The binder covers a mostly helical surface of the DUF722 domain-containing protein from Weissella, where aromatic and aliphatic side chains lie among polar and charged ones. It is a 65-residue minibinder with three helices. All structures and effects on binding described here are computed, and none has been tested experimentally.

Target sequence: MEDCGLADKVDKLLRNYFAGKIDKQIKAREMYLQFHREVDENIGGGRAQNKYNNAVESQMIKLETDYELNQLNHQKMIVEFWLSGIDKTLRAMLEMHYGKRMTWAQISMKLHYSETTLHLWKNEFKKSVEHYVDL

Starting binder sequence: NFLEYFLKNGPVEYYKHLKEKMLPARDRGNDRVRRIAEAAERSEGLLERVARQTSAERAADAAAQ

Backbone model:
């Protein structure tokens, strides 16, 4: 189903959040960064101890400031922060559409609100968060 | 700018700062959503008036960012 012109970025983020994909992406990136660091530590010989210490510190700084990992953590935190303050019916609607992949017609029948109302809720929520989702 | 603040202060201070700045923005946005829900329960005409009002408020918030 194609979204009608609101930022695809927010729709993709919500789908990823409710499907649990963000958590998997965070874990995968963390493991990748830890594996890369462990390989460097195993390769660093004793004769280059001062260079090894600088390389380890540089790698730890890269891990702490890794843009992709921090962007994922930021996006997860933003979505959770916004969701913590909304009406439970709206939260259920978002989960039904983005997580369970129900159509708006199906949600309309289940929640007893018009599709027009659901789209107004969805669009207002997306607009409220869109300027905060990127680091 | 969020990225500049992150690079200057590190992740711990960044997230603390971000939560302080975005709490009012979240609460304003969620209040607009709640008002739309209340208007929908009463009438479609009221829903359209509230939607126009919240759109104007959202545009003002975006301009202030």
């Amino acid at each position: 189903m194609e979204d009608c012109g609101l930022a695809d970025k927010v729709d993709k983020l919500l789908r990823n959040y409710f499907a649990g994909k963000i958590d998997k992406q965070i874990k995968a990136r963390e493991m990748y960064l830890q594996f890369h660091r462990e390989v460097d530590e195993n390769i660093g010989g004793g004769r280059a101890q001062n260079k090894y210490n600088n390389a380890v510190e540089s790698q730890m700084i890269k891990l702490e400031t890794d843009y992709e990992l921090n962007q994922l953590n930021h996006q997860k935190m933003i979505v959770e922060f916004w969701l913590s303050g909304i009406d439970k019916t709206l939260r259920a609607m978002l989960e039904m559409h983005y997580g369970k992949r129900m159509t708006w017609a199906q949600i309309s029948m289940k929640l007893h609100y018009s599709e027009t109302t659901l789209h107004l809720w969805k669009n207002e929520f997306k607009k409220s968060v869109e300027h905060y989702v990127d680091l | 700018n969020f990225l500049e603040y992150f690079l200057k202060n590190g992740p711990v201070e960044y997230y603390k700062h971000l939560k302080e700045k975005m709490l009012p923005a979240r609460d304003r946005g969620n209040d607009r959503v709640r008002r739309i829900a209340e208007a929908a329960e009463r009438s479609e005409g009221l829903l359209e008036r509230v939607a126009r009002q919240t759109s104007a408020e959202r545009a003002a918030d975006a301009a202030a960012q």

Each design mutates the incumbent, meaning the best binder so far, and is compared with it. Residues numbered above 65 always belong to the target.

Once Tyr15→His + Lys19→Val + Arg26→Leu + Ala37→Val is introduced, the predicted interaction with the target weakens. In the starting binder, Arg26 lies against target Phe81 and Trp82 and hydrogen-bonds to Ser84 and the Phe81 backbone, while Tyr15 and Ala37 touch target Met77 and Trp121, respectively. A leucine side chain cannot form those hydrogen bonds, but the variant has no reliable modeled pose and no single cause is established.

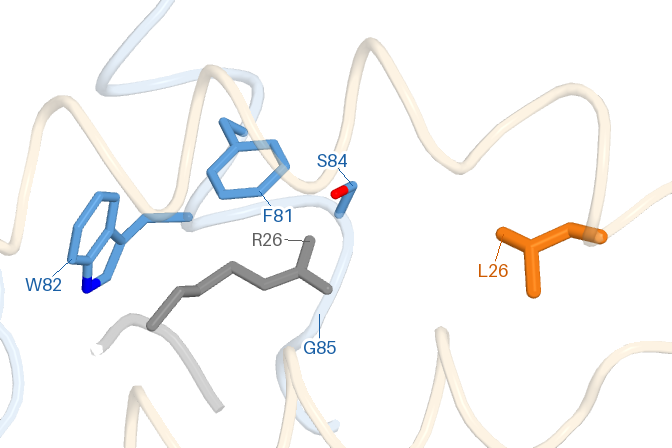
Arg26→Leu overlaid on the earlier pose, with the old side chain gray, the new one orange, and target Phe81, Trp82, Ser84 and Gly85 blue. Throughout, dashed lines are the polar contacts of just the one model drawn; the text counts only contacts that most of the models share.

When Phe2→Leu + Arg26→Gly + Asn30→Asp + Ala51→Val is introduced into the incumbent, predicted binding is weakened. Binder Phe2 originally rests on target Tyr132 and Leu135, and Asn30 hydrogen-bonds to the target backbone at Trp82 and Gly85. The new contacts are uncertain, although removing side-chain hydrogen-bond donors at both 26 and 30 is a plausible cost.

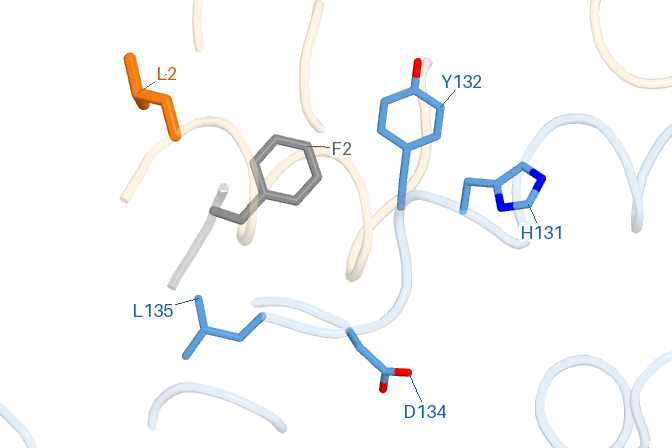
Phe2→Leu overlaid on the earlier pose, near target His131, Tyr132 and Leu135.

In the Ile36→Val + Ala37→Val design, recognition of the target is predicted to be poorer than in the incumbent. Both original residues touch target Trp121, and Ile36 also meets Glu124. Shortening one side chain while enlarging its neighbor may spoil the fit around the tryptophan, but the variant cannot be placed with confidence.

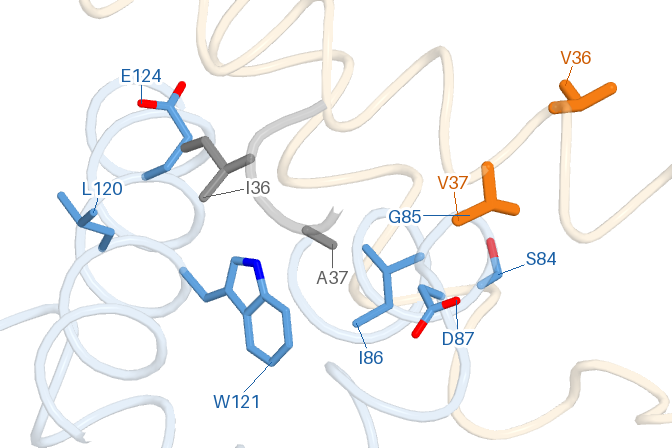
Ile36→Val + Ala37→Val overlaid on the earlier pose, with target residues including Leu120, Trp121 and Glu124.

Following Val33→Ile + Arg58→Ser, the complex shows improved predicted binding, and this design becomes the incumbent. Binder Ile33 retains target Leu90, Glu124 and Phe125 and also reaches Trp121, suggesting that its extra carbon fills hydrophobic space. Ser58 hydrogen-bonds to target Glu124, replacing the arginine's salt bridge to that residue and its contact with Lys127. Either mutation could supply the gain.

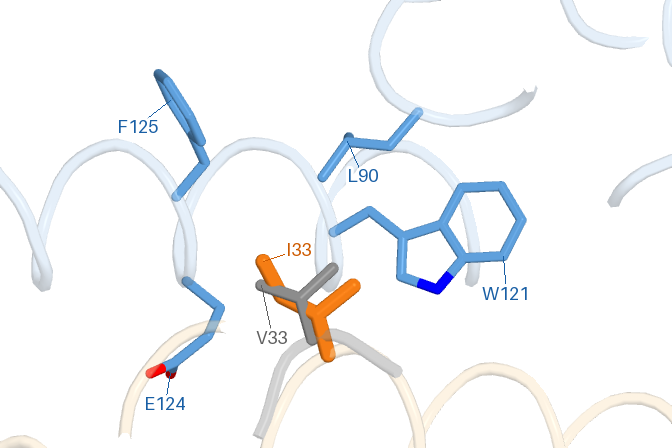
Val33→Ile among target Leu90, Trp121, Glu124 and Phe125.

With Leu47→Trp, computed binding deteriorates relative to the incumbent. Leu47, in the binder's third helix, sits against target Leu120, whereas tryptophan finds no stable partner. Binder Ala51 also loses Leu120, and Gln65 loses target His131 and Tyr132. The bulky ring probably fits poorly and shifts this helix.

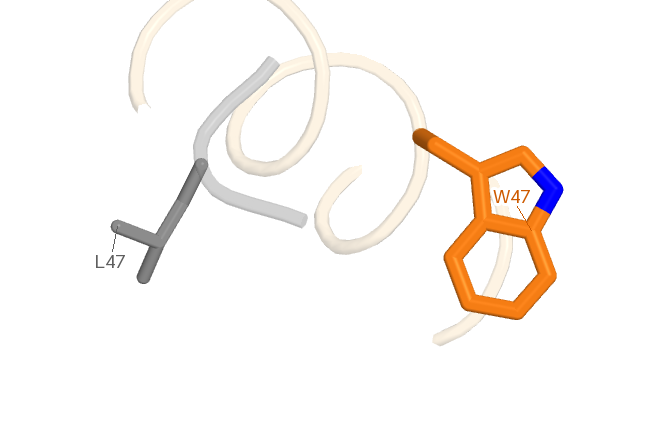
Leu47→Trp with the old binder overlaid on the new pose and no target residue close enough to draw.

Once Phe2→Pro + Thr54→Val is introduced, the modeled interaction strengthens greatly, and both mutations are carried forward. Binder Thr54 only grazes target Glu124, whereas the similarly sized but nonpolar valine settles against it. Pro2 gives up the phenylalanine's contacts with target Tyr132 and Leu135. Elsewhere, binder Lys19 gains target Met77 while Tyr14 loses its hydrogen bond to target His74. These mixed changes do not explain so large a gain.

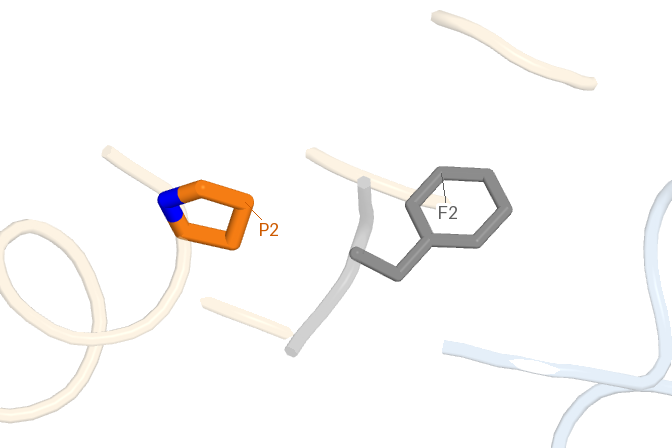
Phe2→Pro with the old binder overlaid on the new pose and no target residue within drawing range.

When Arg26→Leu + Ala62→Asp is introduced into the incumbent, predicted binding is sharply weakened. Leu26 preserves packing with target Phe81, Trp82 and Gly85 but loses the hydrogen bonds to Ser84 and the Phe81 backbone, suggesting that packing alone is insufficient here. Asp62, which adds a charge and loses the alanine's marginal contact with target His131, may share responsibility.

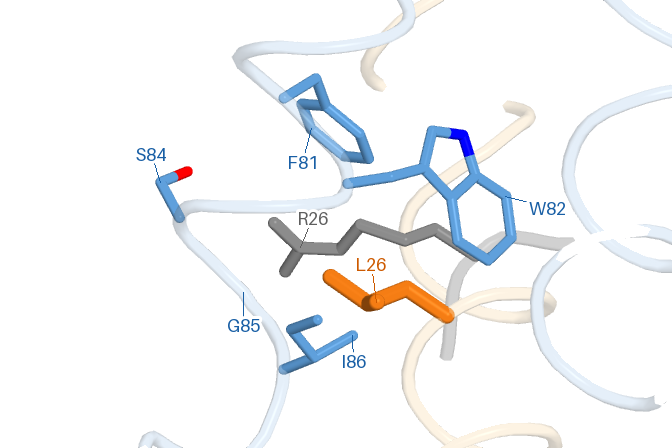
Arg26→Leu beside target Phe81, Trp82, Ser84, Gly85 and Ile86.

In the Leu3→Ala + Ile33→Met + Glu41→Asp + Leu47→Asp design, computed recognition is far poorer than in the incumbent. Met33 keeps the isoleucine's partners, and position 3 remains peripheral. However, the shorter Asp41 loses the hydrogen bond to target Tyr113, and the charged Asp47 loses the hydrophobic contact with target Leu120. These two are the likelier liabilities, though neither is tested alone.

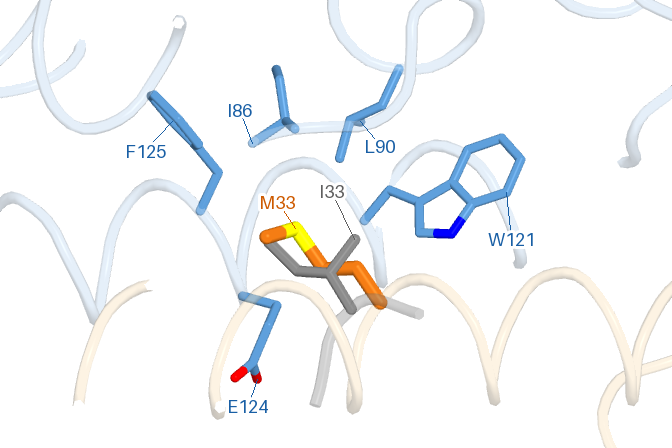
Ile33→Met among target Ile86, Leu90, Trp121, Glu124 and Phe125.

Following Met22→Leu, the complex shows improved binding in the model, and the mutation is retained. Leu22 keeps the methionine's contacts with target Trp82 and Tyr132 but not Ile78, while binder Ala25 gains Trp82. The branched side chain may seat the second helix better against these rings despite its shorter reach.

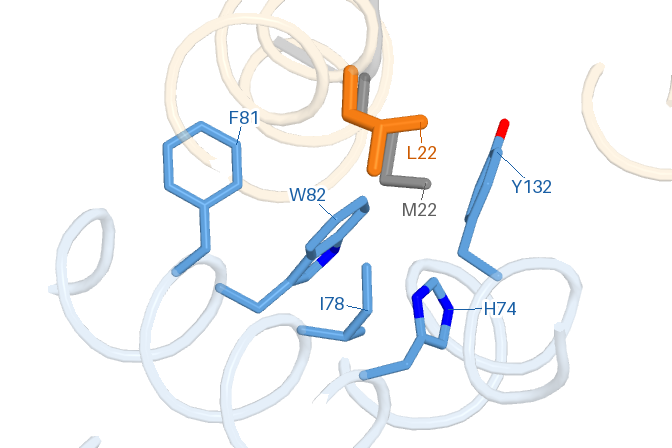
Met22→Leu beside target Ile78, Phe81, Trp82 and Tyr132.

With Leu23→Phe + Arg28→Asp + Arg32→Tyr + Leu47→Lys, predicted binding deteriorates markedly. In the incumbent, Arg32 forms a salt bridge with target Glu124, Leu23 and Leu47 meet target Phe81 and Leu120, respectively, and Arg28 skims Tyr132. No dependable pose emerges for the variant. Losing the charge pair and placing lysine at a hydrophobic contact could both contribute.

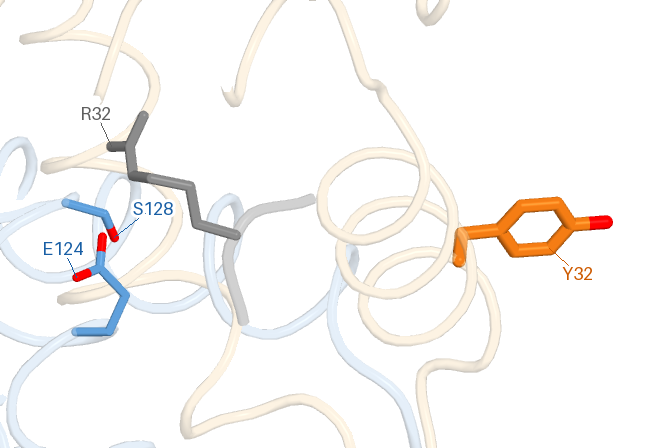
Arg32→Tyr overlaid on the earlier pose, near target Glu124 and Ser128.

Once Leu22→Glu + Ile33→Val + Leu47→Met + Ala51→Gly is introduced, the interaction is expected to weaken severely. Binder Leu22 previously lies against target Trp82 and Tyr132, Ile33 against Leu90, Glu124 and Phe125, and both Leu47 and Ala51 against Leu120. The new arrangement is unresolved, but a carboxylate in the aromatic patch and smaller side chains at 33 and 51 plausibly erode hydrophobic packing.

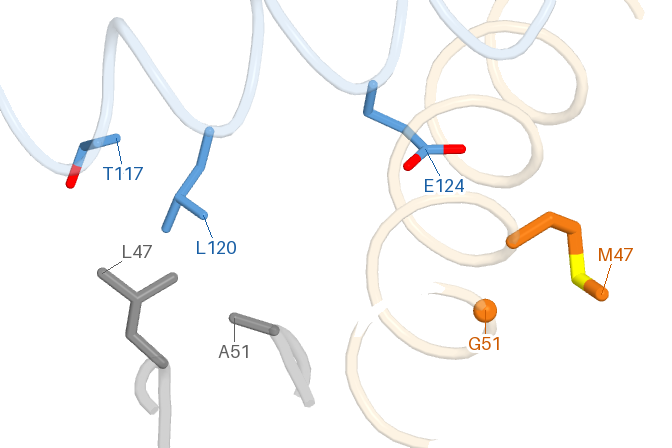
Leu47→Met + Ala51→Gly overlaid on the earlier pose, near target Thr117, Leu120 and Glu124.

When Leu7→Ala + Leu18→Lys + Arg26→Asn + Ala62→Leu enters the incumbent, computed binding is greatly weakened. Binder Leu7, Leu18 and Ala62 originally touch target Glu64, Met77 and His131, respectively. Asparagine may be too short to reproduce the hydrogen bonds of Arg26, and Lys18 brings charge to a nonpolar contact. Without a trustworthy pose, both explanations remain tentative.

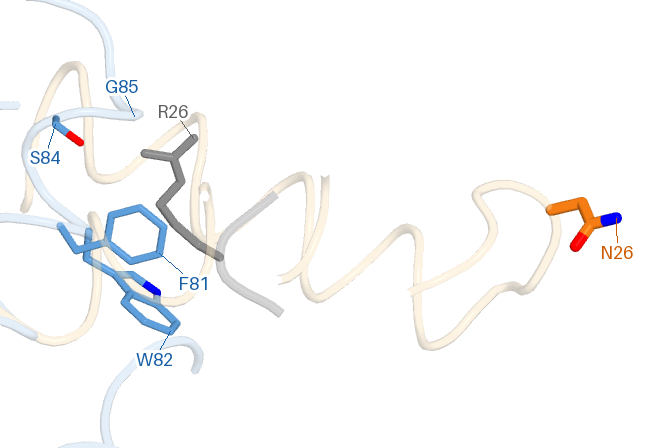
Arg26→Asn overlaid on the earlier pose, beside target Phe81, Trp82, Ser84 and Gly85.

In the Leu18→Tyr + Leu23→Tyr + Leu47→Gln + Val54→Ala design, predicted recognition falls far below that of the incumbent. The original aliphatic residues contact target Met77, Phe81, Leu120 and Glu124, respectively. Their replacements are bulkier, more polar or smaller and may disturb several sites at once, although the model leaves their placement uncertain.

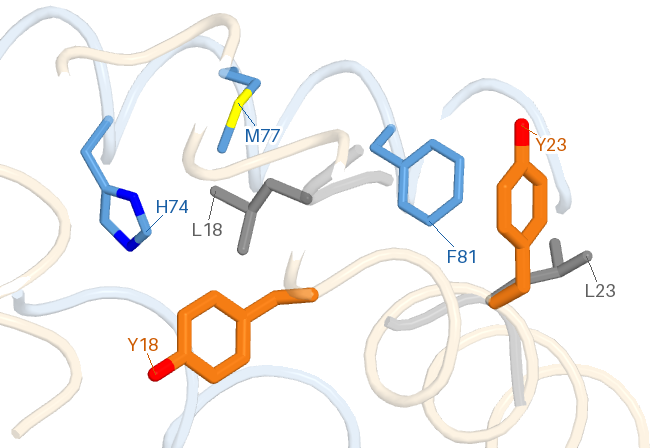
Leu18→Tyr + Leu23→Tyr near target His74, Met77 and Phe81.

Following Leu22→Met + Gly29→Leu + Ser43→Gly + Arg49→Glu, the complex shows improved predicted binding, and all four mutations are kept. Whereas Gly29 only brushes target Ser128, Leu29 engages Trp82, Glu124, Phe125 and Ser128. Met22 adds target Met77, Ile78 and Phe81 to the leucine's partners, and positions 43 and 49 have no stable target contact before or after. Because leucine is favored at 22 in the earlier single mutation, filling the space at 29 is an attractive explanation, but that effect is not isolated.

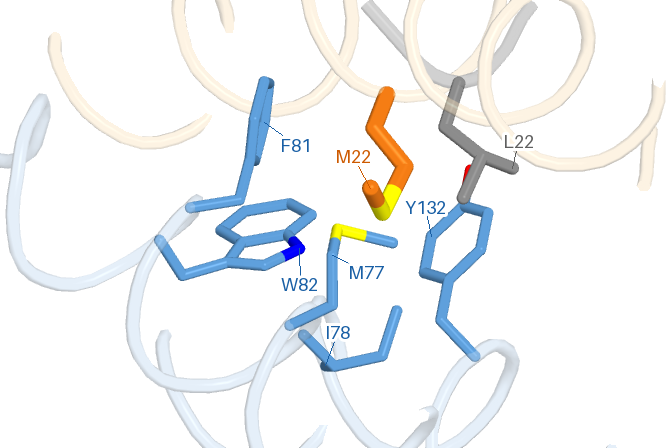
Leu22→Met among target Met77, Ile78, Phe81, Trp82 and Tyr132.

With Met22→Val + Ser58→Arg, modeled binding deteriorates relative to the incumbent. Val22 retains the target's aromatic residues but no longer reaches Met77 or Ile78. Arg58 exchanges the serine's hydrogen bonds to target Glu124 and Lys127 for packing against both and a salt bridge to Glu124. Valine's short reach and lower helix propensity may be costly, and the restored salt bridge does not rescue the design.

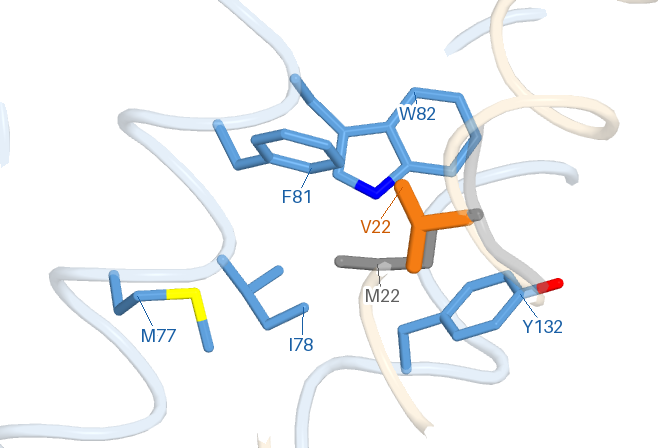
Met22→Val among target Met77, Ile78, Phe81, Trp82 and Tyr132.

Once Tyr15→Leu + Ile33→Leu is introduced, the predicted interaction weakens. Leu15 keeps target Met77 but loses the tyrosine's packing and hydrogen bond with His74. Leu33 retains target Leu90 and Trp121 while trading Asp87 for Ile86, and binder Asn30 loses its hydrogen bond to the Asp87 backbone. The lost polar contacts could account for the decline, with either mutation contributing.

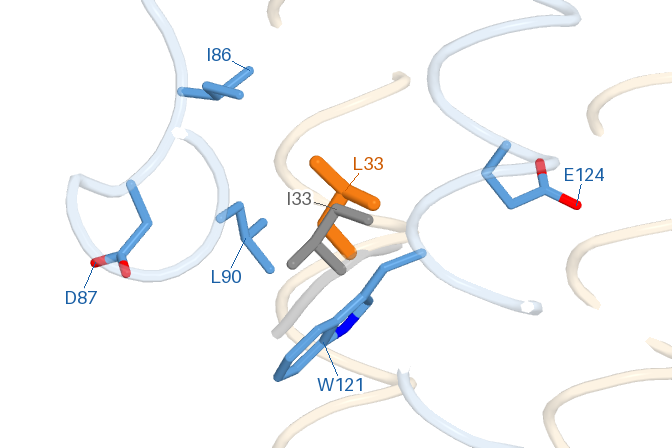
Ile33→Leu among target Ile86, Asp87, Leu90, Trp121 and Glu124.

The best design overall carries Phe2→Pro + Gly29→Leu + Val33→Ile + Ser43→Gly + Arg49→Glu + Thr54→Val + Arg58→Ser, with position 22 returned to methionine. It is predicted to bind far better than the starting binder, and its interface is modeled with confidence.

Final binder sequence: NPLEYFLKNGPVEYYKHLKEKMLPARDRLNDRIRRIAEAAERGEGLLEEVARQVSAESAADAAAQ

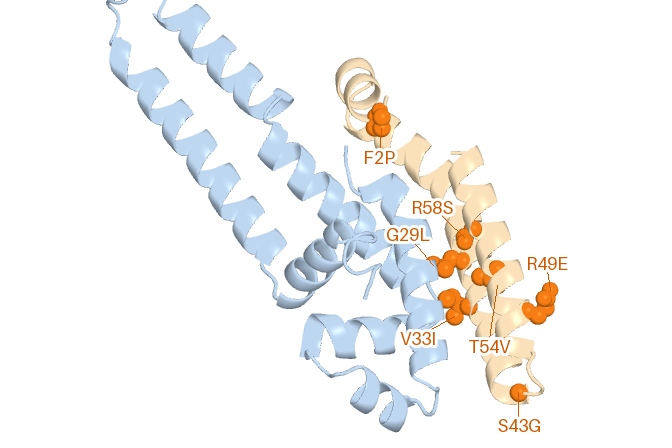
The whole final complex, with the target pale blue, the binder pale orange, and side chains that differ from the start as orange spheres.

The predictions favor a binder whose second helix lays nonpolar side chains across the target's aromatic residues. Methionine or leucine suits position 22, against target Trp82 and Tyr132. The best design continues this strip with Leu29 against target Trp82 and Phe125, Ile33 against Leu90 and Trp121, and Ile36 and Ala37 beside Trp121. On the third helix, it places Leu47 against target Leu120 and Val54 against Glu124.

Around this core, the favored polar groups are binder Tyr15 for target His74, Arg26 and Asn30 for the target backbone from Phe81 to Asp87, Arg32 and Ser58 for Glu124, and Glu41 for Tyr113. Neither an aromatic ring at position 2 nor a salt bridge from position 58 appears necessary.

The predictions disfavor designs that replace Arg26 or Leu47, put valine or glutamate at 22, or add charge to hydrophobic contacts. Only Met22→Leu and Leu47→Trp are assessed individually, so the other preferences are inferences from combined mutations and modeled contacts.